The target is a DUF2007 domain-containing protein from Flavobacteriales, possibly a single domain of it.

Target sequence: MNTSEYSKIYEGNFVLITRIKSELESNGINPIIKDEGESQRLAGYGSLNQGFQEIYVNNEELDKALAIVEVVKAEMEADS

Starting nanobody (both chains are numbered sequentially): QVQLVESGGGLVQAGGSLRLSCTASGRTSGIRMMAWFRQAPGKEREFLATVIVKDGEAYYMDSVKGRFTISRDKGKNTVYLQMDSLKPEDTAVYYCTARESYFGEFGYWGQGTQVTVSS

This is the structural model for those sequences.
């Protein structure tokens, strides 16, 4: 699959990523999750943000995915 | 460059309704979604609802779901917020906002319209 067909819509800690992923999947969107920090931690770069991950979605689903991300972000802020 | 102008705010009794409007002008062809936020005195600005420009699908915070409806007019660059069953705690400045990008923050903001709900 050509990565130019996908765009990053969110990056953050594992907790936020997990909730956003779950909500996207509940809406029929299958994101790609990239864990750049874990790969670098395994290579011995210990100052990187542990659990940092990025969410990519197919370009055809960007608008819906972005709206879902905004709701999840806002609901988590309201719970704090 | 995009300009957003809100209207429709005012004073209303608890249990009442208001309909806010937001019209976008300027270079609007790149706008992907529009949203409503509000800011009550002494509080942080909070997201309420968003609508996808392309298909008109809407998404809501749980706190306003069932009471507020966001919608758009396909023939105009106008977005609405219908607010029903208003409560005194809905008193705030309501802001329309828009974005072109899929990553980052909303980039265009209106100046806001005051909504005051009296008991």
């Amino acid at each position: 699959m050509n990565t130019s067909e996908y765009s990053k819509i969110y990056e953050g800690n594992f907790v936020l990523i997990t909730r956003i992923k779950s909500e996207l999947e509940s809406n029929g969107i299958n994101p790609i999750i990239k864990d750049e920090g874990e790969s670098q931690r395994l290579a011995g770069y210990g100052s990187l943000n542990q659990g940092f991950q990025e969410i990519y979605v197919n370009n055809e689903e960007l608008d819906k995915a972005l709206a879902i991300v905004e709701v999840v972000k806002a609901e988590m802020e309201a719970d704090s | 460059q995009v300009q957003l102008v809100e209207s429709g705010g005012g004073l209303v009794q608890a249990g009442g309704s208001l309909r806010l409007s937001c019209t976008a002008s300027g270079r609007t062809s790149g706008i992907r979604m529009m949203a409503w936020f509000r800011q009550a005195p002494g509080k942080e600005r909070e997201f309420l609802a968003t609508v996808i420009v392309k298909d008109g699908e809407a998404y809501y915070m749980d706190s306003v779901k069932g009471r507020f409806t966001i919608s758009r007019d396909k023939g105009k660059n106008t977005v609405y917020l219908q607010m029903d069953s208003l409560k005194p705690e809905d008193t705030a400045v309501y802001y329309c906002t828009a974005r072109e990008s899929y990553f980052g923050e909303f980039g265009y903001w209106g100046q806001g319209t005051q909504v005051t709900v009296s008991s």

Every structure and outcome here is a computed prediction, with no affinity measurement behind it.

## Mutant 1

What does Phe103Trp do in the nanobody's CDR3?

Prediction: The effect is neutral, so the starting design remains the parent, the best design so far. Like phenylalanine, tryptophan lies along the target strand from Lys8 to Glu11. Elsewhere, binder Arg32 forms a salt bridge with target Asp63 and binder Tyr102 reaches target Ser7, while binder Arg99 leaves target Leu66.

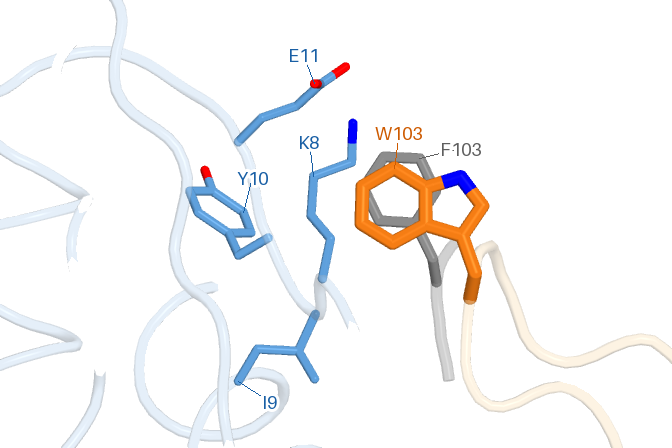
Phe103Trp beside target Lys8 to Glu11, with the old side chain in gray, the new one in orange and target residues in blue. The close-ups each come from a single predicted structure, whose polar contacts are dashed; only those that persist from model to model count as bonds in the text.

## Mutant 2

How does Phe106His, also in CDR3, compare?

Prediction: The calculation has no preference, and the parent stays. Phenylalanine rests against Glu70 on the target helix, whereas histidine hydrogen-bonds to it. A polar ring suits an acidic neighbor, but the exchange appears to be an even one.

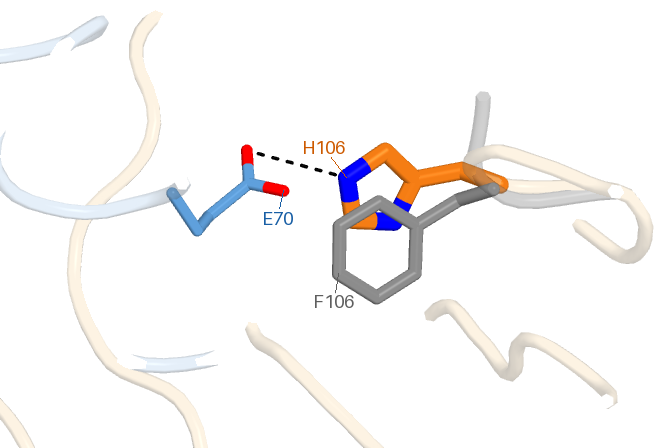
Phe106His with target Glu70.

## Mutant 3

What follows from Ile52Met in CDR2?

Prediction: The effect is strongly negative, and the change is dropped. Isoleucine sits against Asp63, Lys64 and Ala67 of the target helix. With methionine, the complex cannot be modelled reliably, so its contacts are unknown. A compact, branched side chain may fit here in a way that a longer, flexible one cannot.

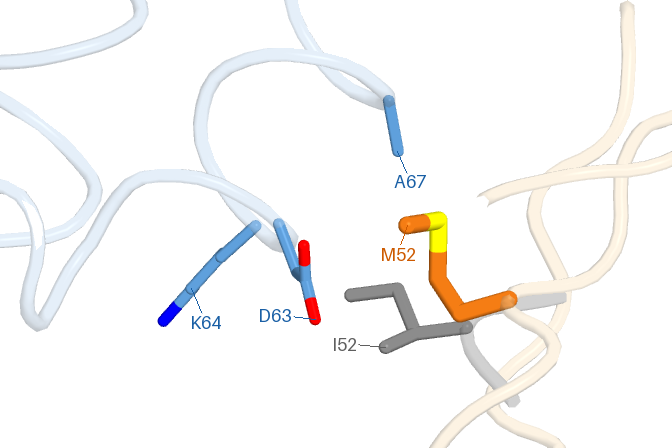
Ile52Met with target Asp63, Lys64 and Ala67.

## Mutant 4

How does the nanobody respond to Phe103Tyr?

Prediction: Neither favored nor disfavored, this mutant leaves the parent in place. Tyrosine covers the same stretch of target strand, Lys8 to Glu11, and adds a hydrogen bond to Glu11. That bond may do little more than replace bonds both groups could make with water.

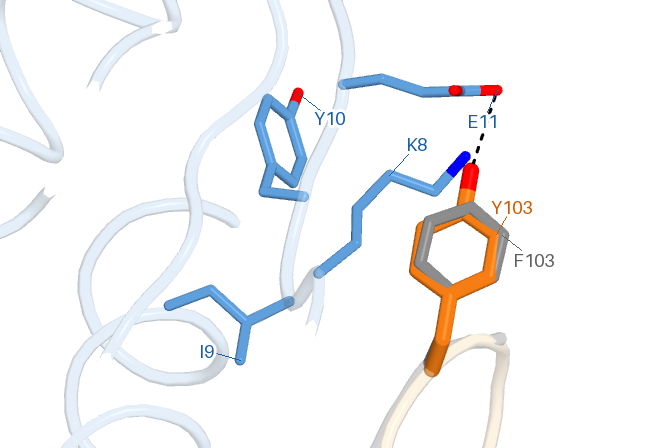
Phe103Tyr with target Lys8, Ile9, Tyr10 and Glu11.

## Mutant 5

What is the effect of Phe106Arg?

Prediction: It is about nil, and phenylalanine is retained. Although arginine could in principle pair with target Glu70, it makes no lasting contact with the target, and binder Arg99 also slips off target Leu66. The ring's contact with Glu70 therefore seems dispensable.

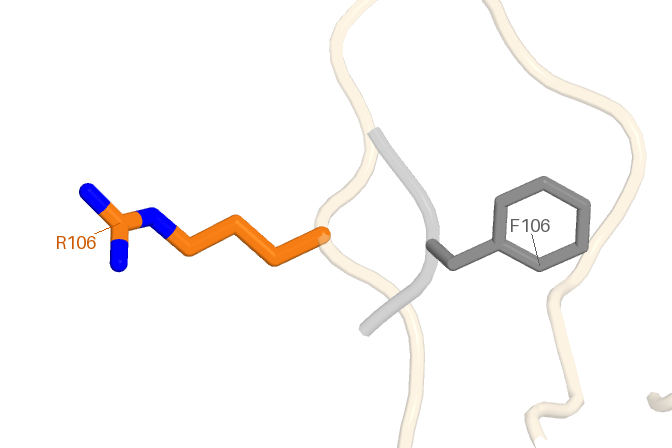
Phe106Arg, with the old binder laid onto the new pose and no target residue near enough to draw.

## Mutant 6

What happens with Arg32Lys in CDR1?

Prediction: The calculation strongly disfavors it, so arginine stays. Arginine only grazes target Asp63 in the parent, and lysine has no stable target contact, though binder Tyr102 gains one with target Leu66. These small differences do not explain so large a drop. Arginine's reach or its broad guanidinium group may matter, since charge alone does not suffice.

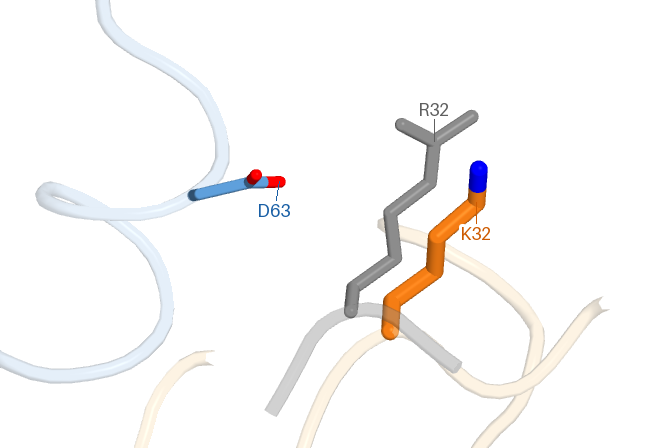
Arg32Lys near target Asp63.

## Mutant 7

And Arg99Lys, in CDR3?

Prediction: The effect is negative, and the parent is unchanged. Arginine both forms a salt bridge with target Glu70 and leans on target Leu66. Lysine preserves only the bridge. Losing Leu66 is unlikely to be the whole reason, as mutants 1 and 5 lose it at no cost. Arginine may also pair better with the carboxylate.

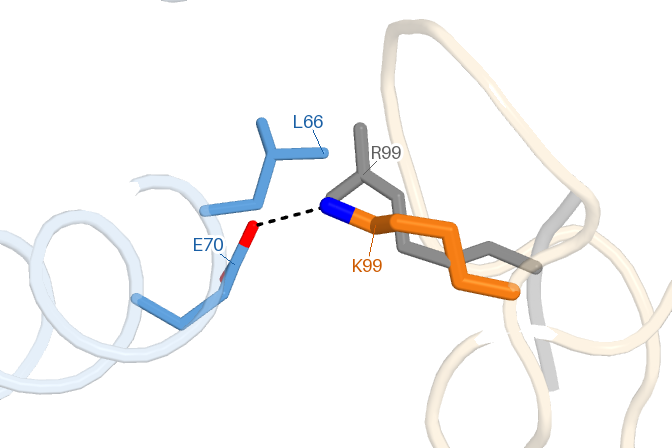
Arg99Lys with target Leu66 and Glu70.

## Mutant 8

How does Met33Val fare in CDR1?

Prediction: It is heavily disfavored and is not kept. Methionine spans Leu66 and Ala67, a nonpolar patch on the target helix, while the shorter valine reaches only Leu66. Binder Phe103 also loses target Ile9. Binder Arg32 settles against target Leu62 and Asp63, bridging to the latter, but this apparently cannot make up for an underfilled patch.

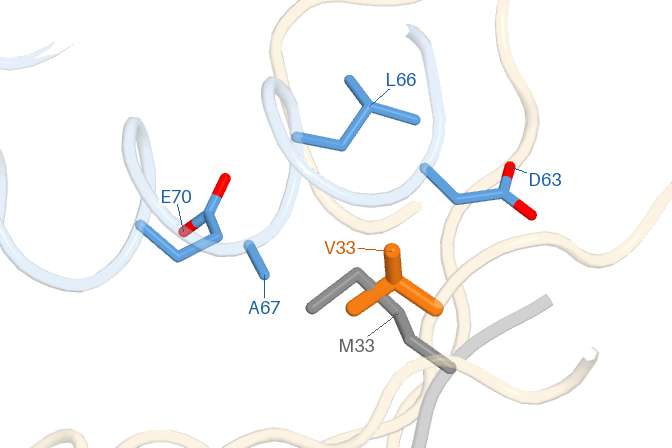
Met33Val with target Asp63, Leu66, Ala67 and Glu70.

## Mutant 9

What comes of Phe103Gly?

Prediction: The outcome is essentially unchanged, and the parent stands. Glycine has no side chain and gives up the contacts with target Lys8 to Glu11, while binder Arg32 gains a salt bridge with target Asp63. Either the bridge compensates or, as the neutral tryptophan and tyrosine mutants also suggest, the strand contacts count for little.

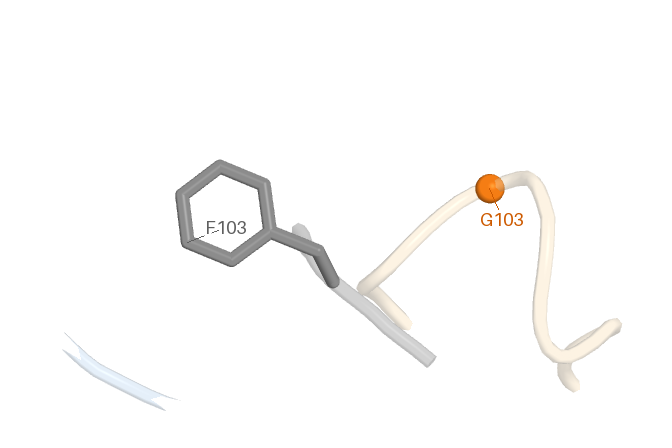
Phe103Gly, with the old binder laid onto the new pose and no target residue close enough to show.

## Mutant 10

Where does Tyr59Arg, in CDR2, leave the design?

Prediction: Its effect is negative, so tyrosine remains. Arginine keeps tyrosine's contacts with target Ala67 and Ile68 and adds a hydrogen bond to target Asn27, and binder Met33 now touches target Glu70. However, the new positive charge lies close to target Lys64. Repulsion, along with the loss of a flat ring over nonpolar residues, probably outweighs the gains.

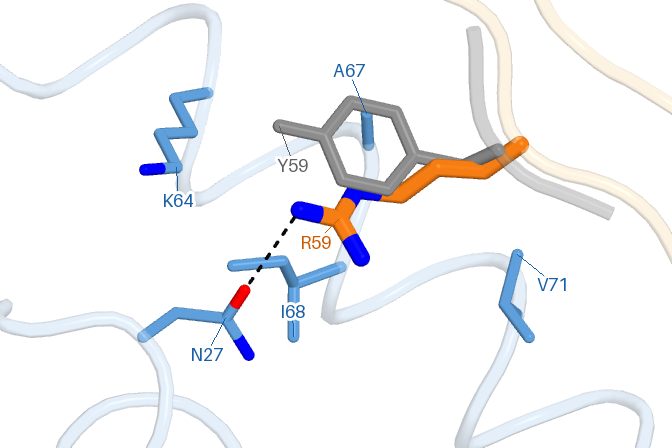
Tyr59Arg with target Asn27, Lys64, Ala67, Ile68 and Val71.

## Mutant 11

What does Met33Leu do?

Prediction: The effect is positive, and this mutant becomes the parent. Leucine covers target Leu66 and Ala67 just as methionine does. Around it, binder Arg32 and Lys54 form salt bridges with target Asp63 and binder Tyr102 reaches target Ser7, while binder Arg99 loses target Leu66. Leucine is longer than valine and less flexible than methionine, so it may fill the patch more snugly. The Arg32 bridge alone is an unlikely explanation, since it also appears in mutants that bring no gain.

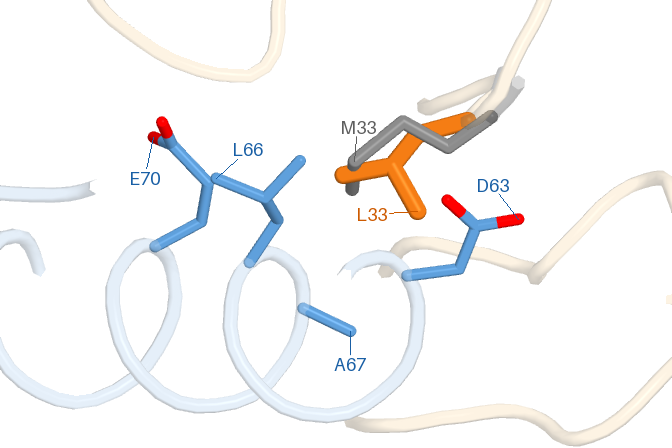
Met33Leu with target Asp63, Leu66, Ala67 and Glu70.

## Mutant 12

With Leu33 in place, how does Ile52Asn compare?

Prediction: It is strongly disfavored by the calculation and is discarded. Asparagine only brushes target Asp63 and Lys64 and loses Ala67. Binder Lys54 no longer bridges to target Asp63, and binder Glu105 loses both its salt bridge with target Lys73 and its closeness to the like-charged Glu70. Taken with the methionine mutant, this suggests that position 52 needs isoleucine's shape as well as its nonpolar character.

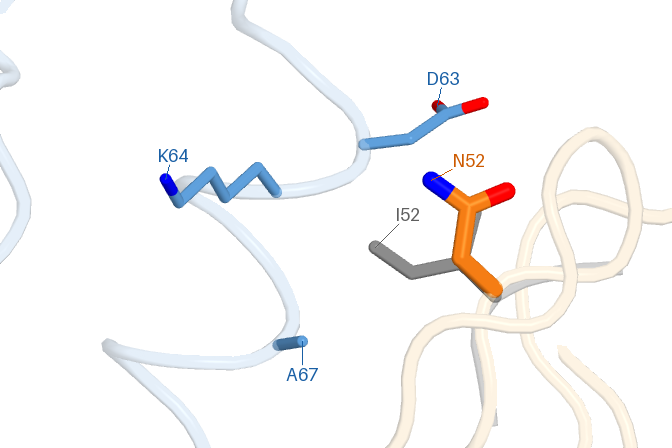
Ile52Asn with target Asp63, Lys64 and Ala67.

## Mutant 13

What happens with Leu33Phe?

Prediction: A large negative effect means leucine stays. The ring still meets target Leu66 and Ala67 and extends to Asp63. Meanwhile, binder Lys54 loses its bridge to that aspartate, and binder Tyr102 and Phe103 lose target Ser7 and Tyr10, respectively. Phenylalanine is probably too bulky here, just as valine seems too small.

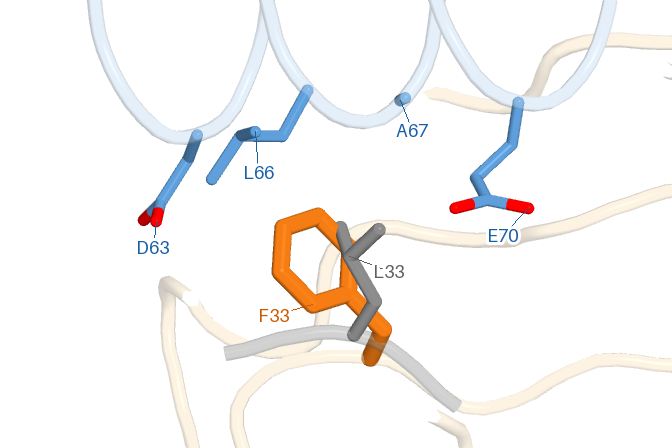
Leu33Phe with target Asp63, Leu66, Ala67 and Glu70.

## Mutant 14

How does Tyr59Val turn out?

Prediction: The calculation disfavors it, and the parent is kept. Valine touches target Val71 in place of Ala67 and Ile68. Binder Glu57 gains a salt bridge with target Lys64, but that does not rescue the mutant. With both arginine and valine disfavored, a broad, uncharged ring appears to suit this part of the helix.

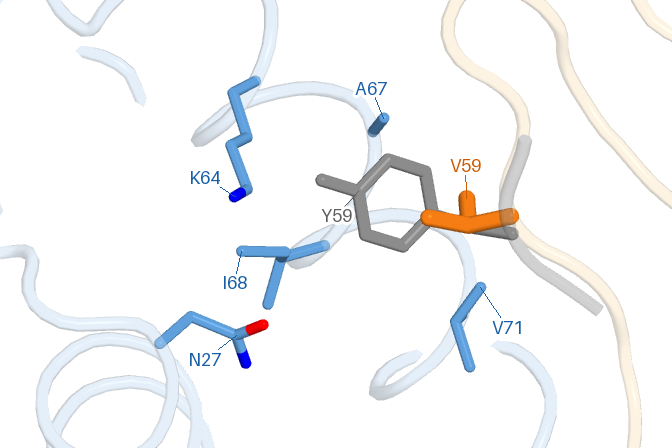
Tyr59Val with target Asn27, Lys64, Ala67, Ile68 and Val71.

## Mutant 15

What is the effect of Lys54Arg in CDR2?

Prediction: There is no appreciable difference, so lysine is retained. Both residues form a salt bridge with target Asp63. Unlike positions 32 and 99, this one accepts either basic side chain.

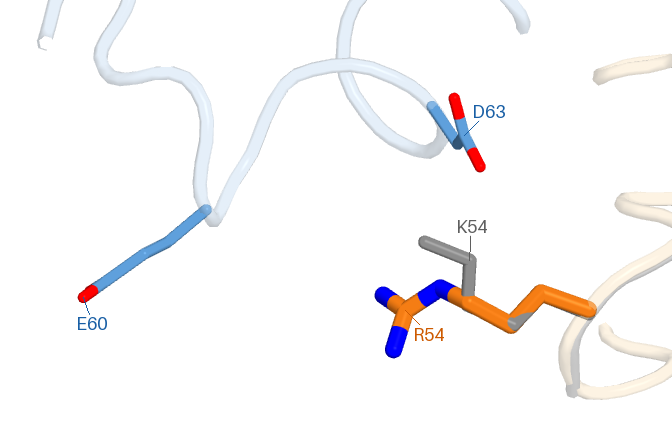
Lys54Arg with target Glu60 and Asp63.

## Mutant 16

What follows from Tyr102Lys in CDR3?

Prediction: It is favored by the calculation and becomes the parent, carrying Leu33 along. In the previous parent, tyrosine contacts target Ser7, Leu62 and Leu66, whereas lysine keeps only Leu62. Binder Arg99 regains target Leu66, and binder Lys54 loses its bridge to target Asp63. The contacts do not clearly explain the gain. Removing the ring may make room for Arg99, and a positive charge may suit this acidic target, although Lys102 forms no salt bridge.

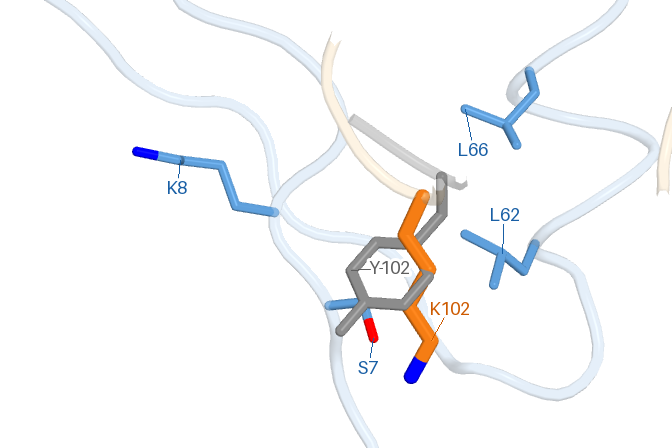
Tyr102Lys with target Ser7, Lys8, Leu62 and Leu66.

## Mutant 17

How does this parent respond to Arg32Asp?

Prediction: The effect is sharply negative, and the change is rejected. Arginine now lies against target Asp63 and forms a salt bridge with it, while aspartate puts a like charge next to it. Binder Lys102 also loses target Leu62, and binder Phe103 loses target Tyr10 and Glu11. Repulsion is a likely cause, though the lysine mutant suggests that losing arginine is costly in itself.

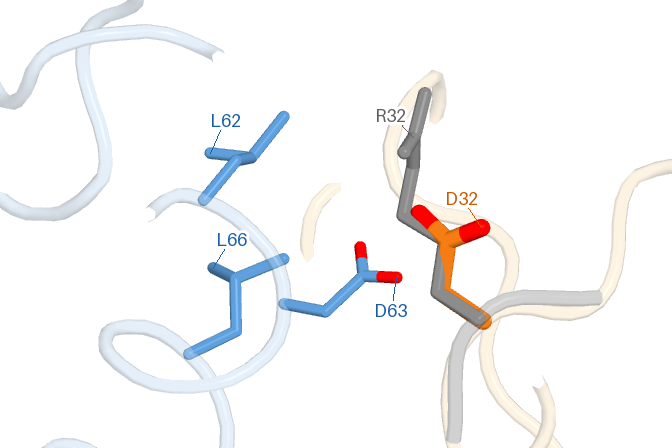
Arg32Asp with target Leu62, Asp63 and Leu66.

## Mutant 18

What does Ser101Asn do in CDR3?

Prediction: The calculation is indifferent, and serine stays. Either side chain makes only glancing contact with target Leu66, so the position seems peripheral. Binder Lys102 picks up a hydrogen bond to target Ser7, with no evident benefit.

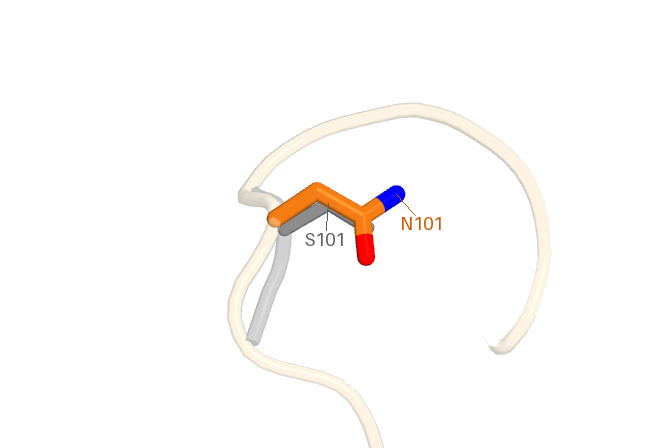
Ser101Asn, with no target residue near enough to draw.

## What the predictions favor

The best design overall is Met33Leu+Tyr102Lys. The calculation strongly favors it over the starting nanobody and models its interface with confidence.

Its sequence: QVQLVESGGGLVQAGGSLRLSCTASGRTSGIRLMAWFRQAPGKEREFLATVIVKDGEAYYMDSVKGRFTISRDKGKNTVYLQMDSLKPEDTAVYYCTARESKFGEFGYWGQGTQVTVSS

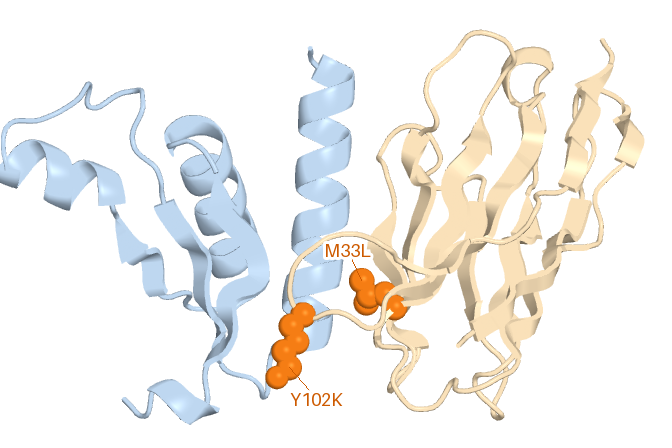
The whole final complex, with the target in pale blue, the binder in pale orange and the changed side chains, Leu33 and Lys102, as orange spheres.

The predictions favor a close nonpolar fit to the target helix around Leu66, Ala67 and Ile68. Binder position 33 does best with the medium-sized leucine, position 52 with the branched isoleucine and position 59 with the aromatic tyrosine. Framework residues Phe47, Thr50 and Met61 also contact the helix, between target Ala67 and Glu75, but their importance is untested.

Beside that patch, the calculation prefers arginine at binder positions 32 and 99, paired with target Asp63 and Glu70, and lysine over tyrosine at 102, next to target Leu62. Binder positions 54, 101, 103 and 106 tolerate the changes tried. Even the extensive contact between binder Phe103 and the target strand appears optional, and added hydrogen bonds do not by themselves improve predicted binding.

The predictions argue against valine or phenylalanine at binder position 33, methionine or asparagine at 52, and a small side chain at 59. They also disfavor lysine in place of binder Arg32 or Arg99, a negative charge facing target Asp63, and a positive charge at binder position 59 beside target Lys64.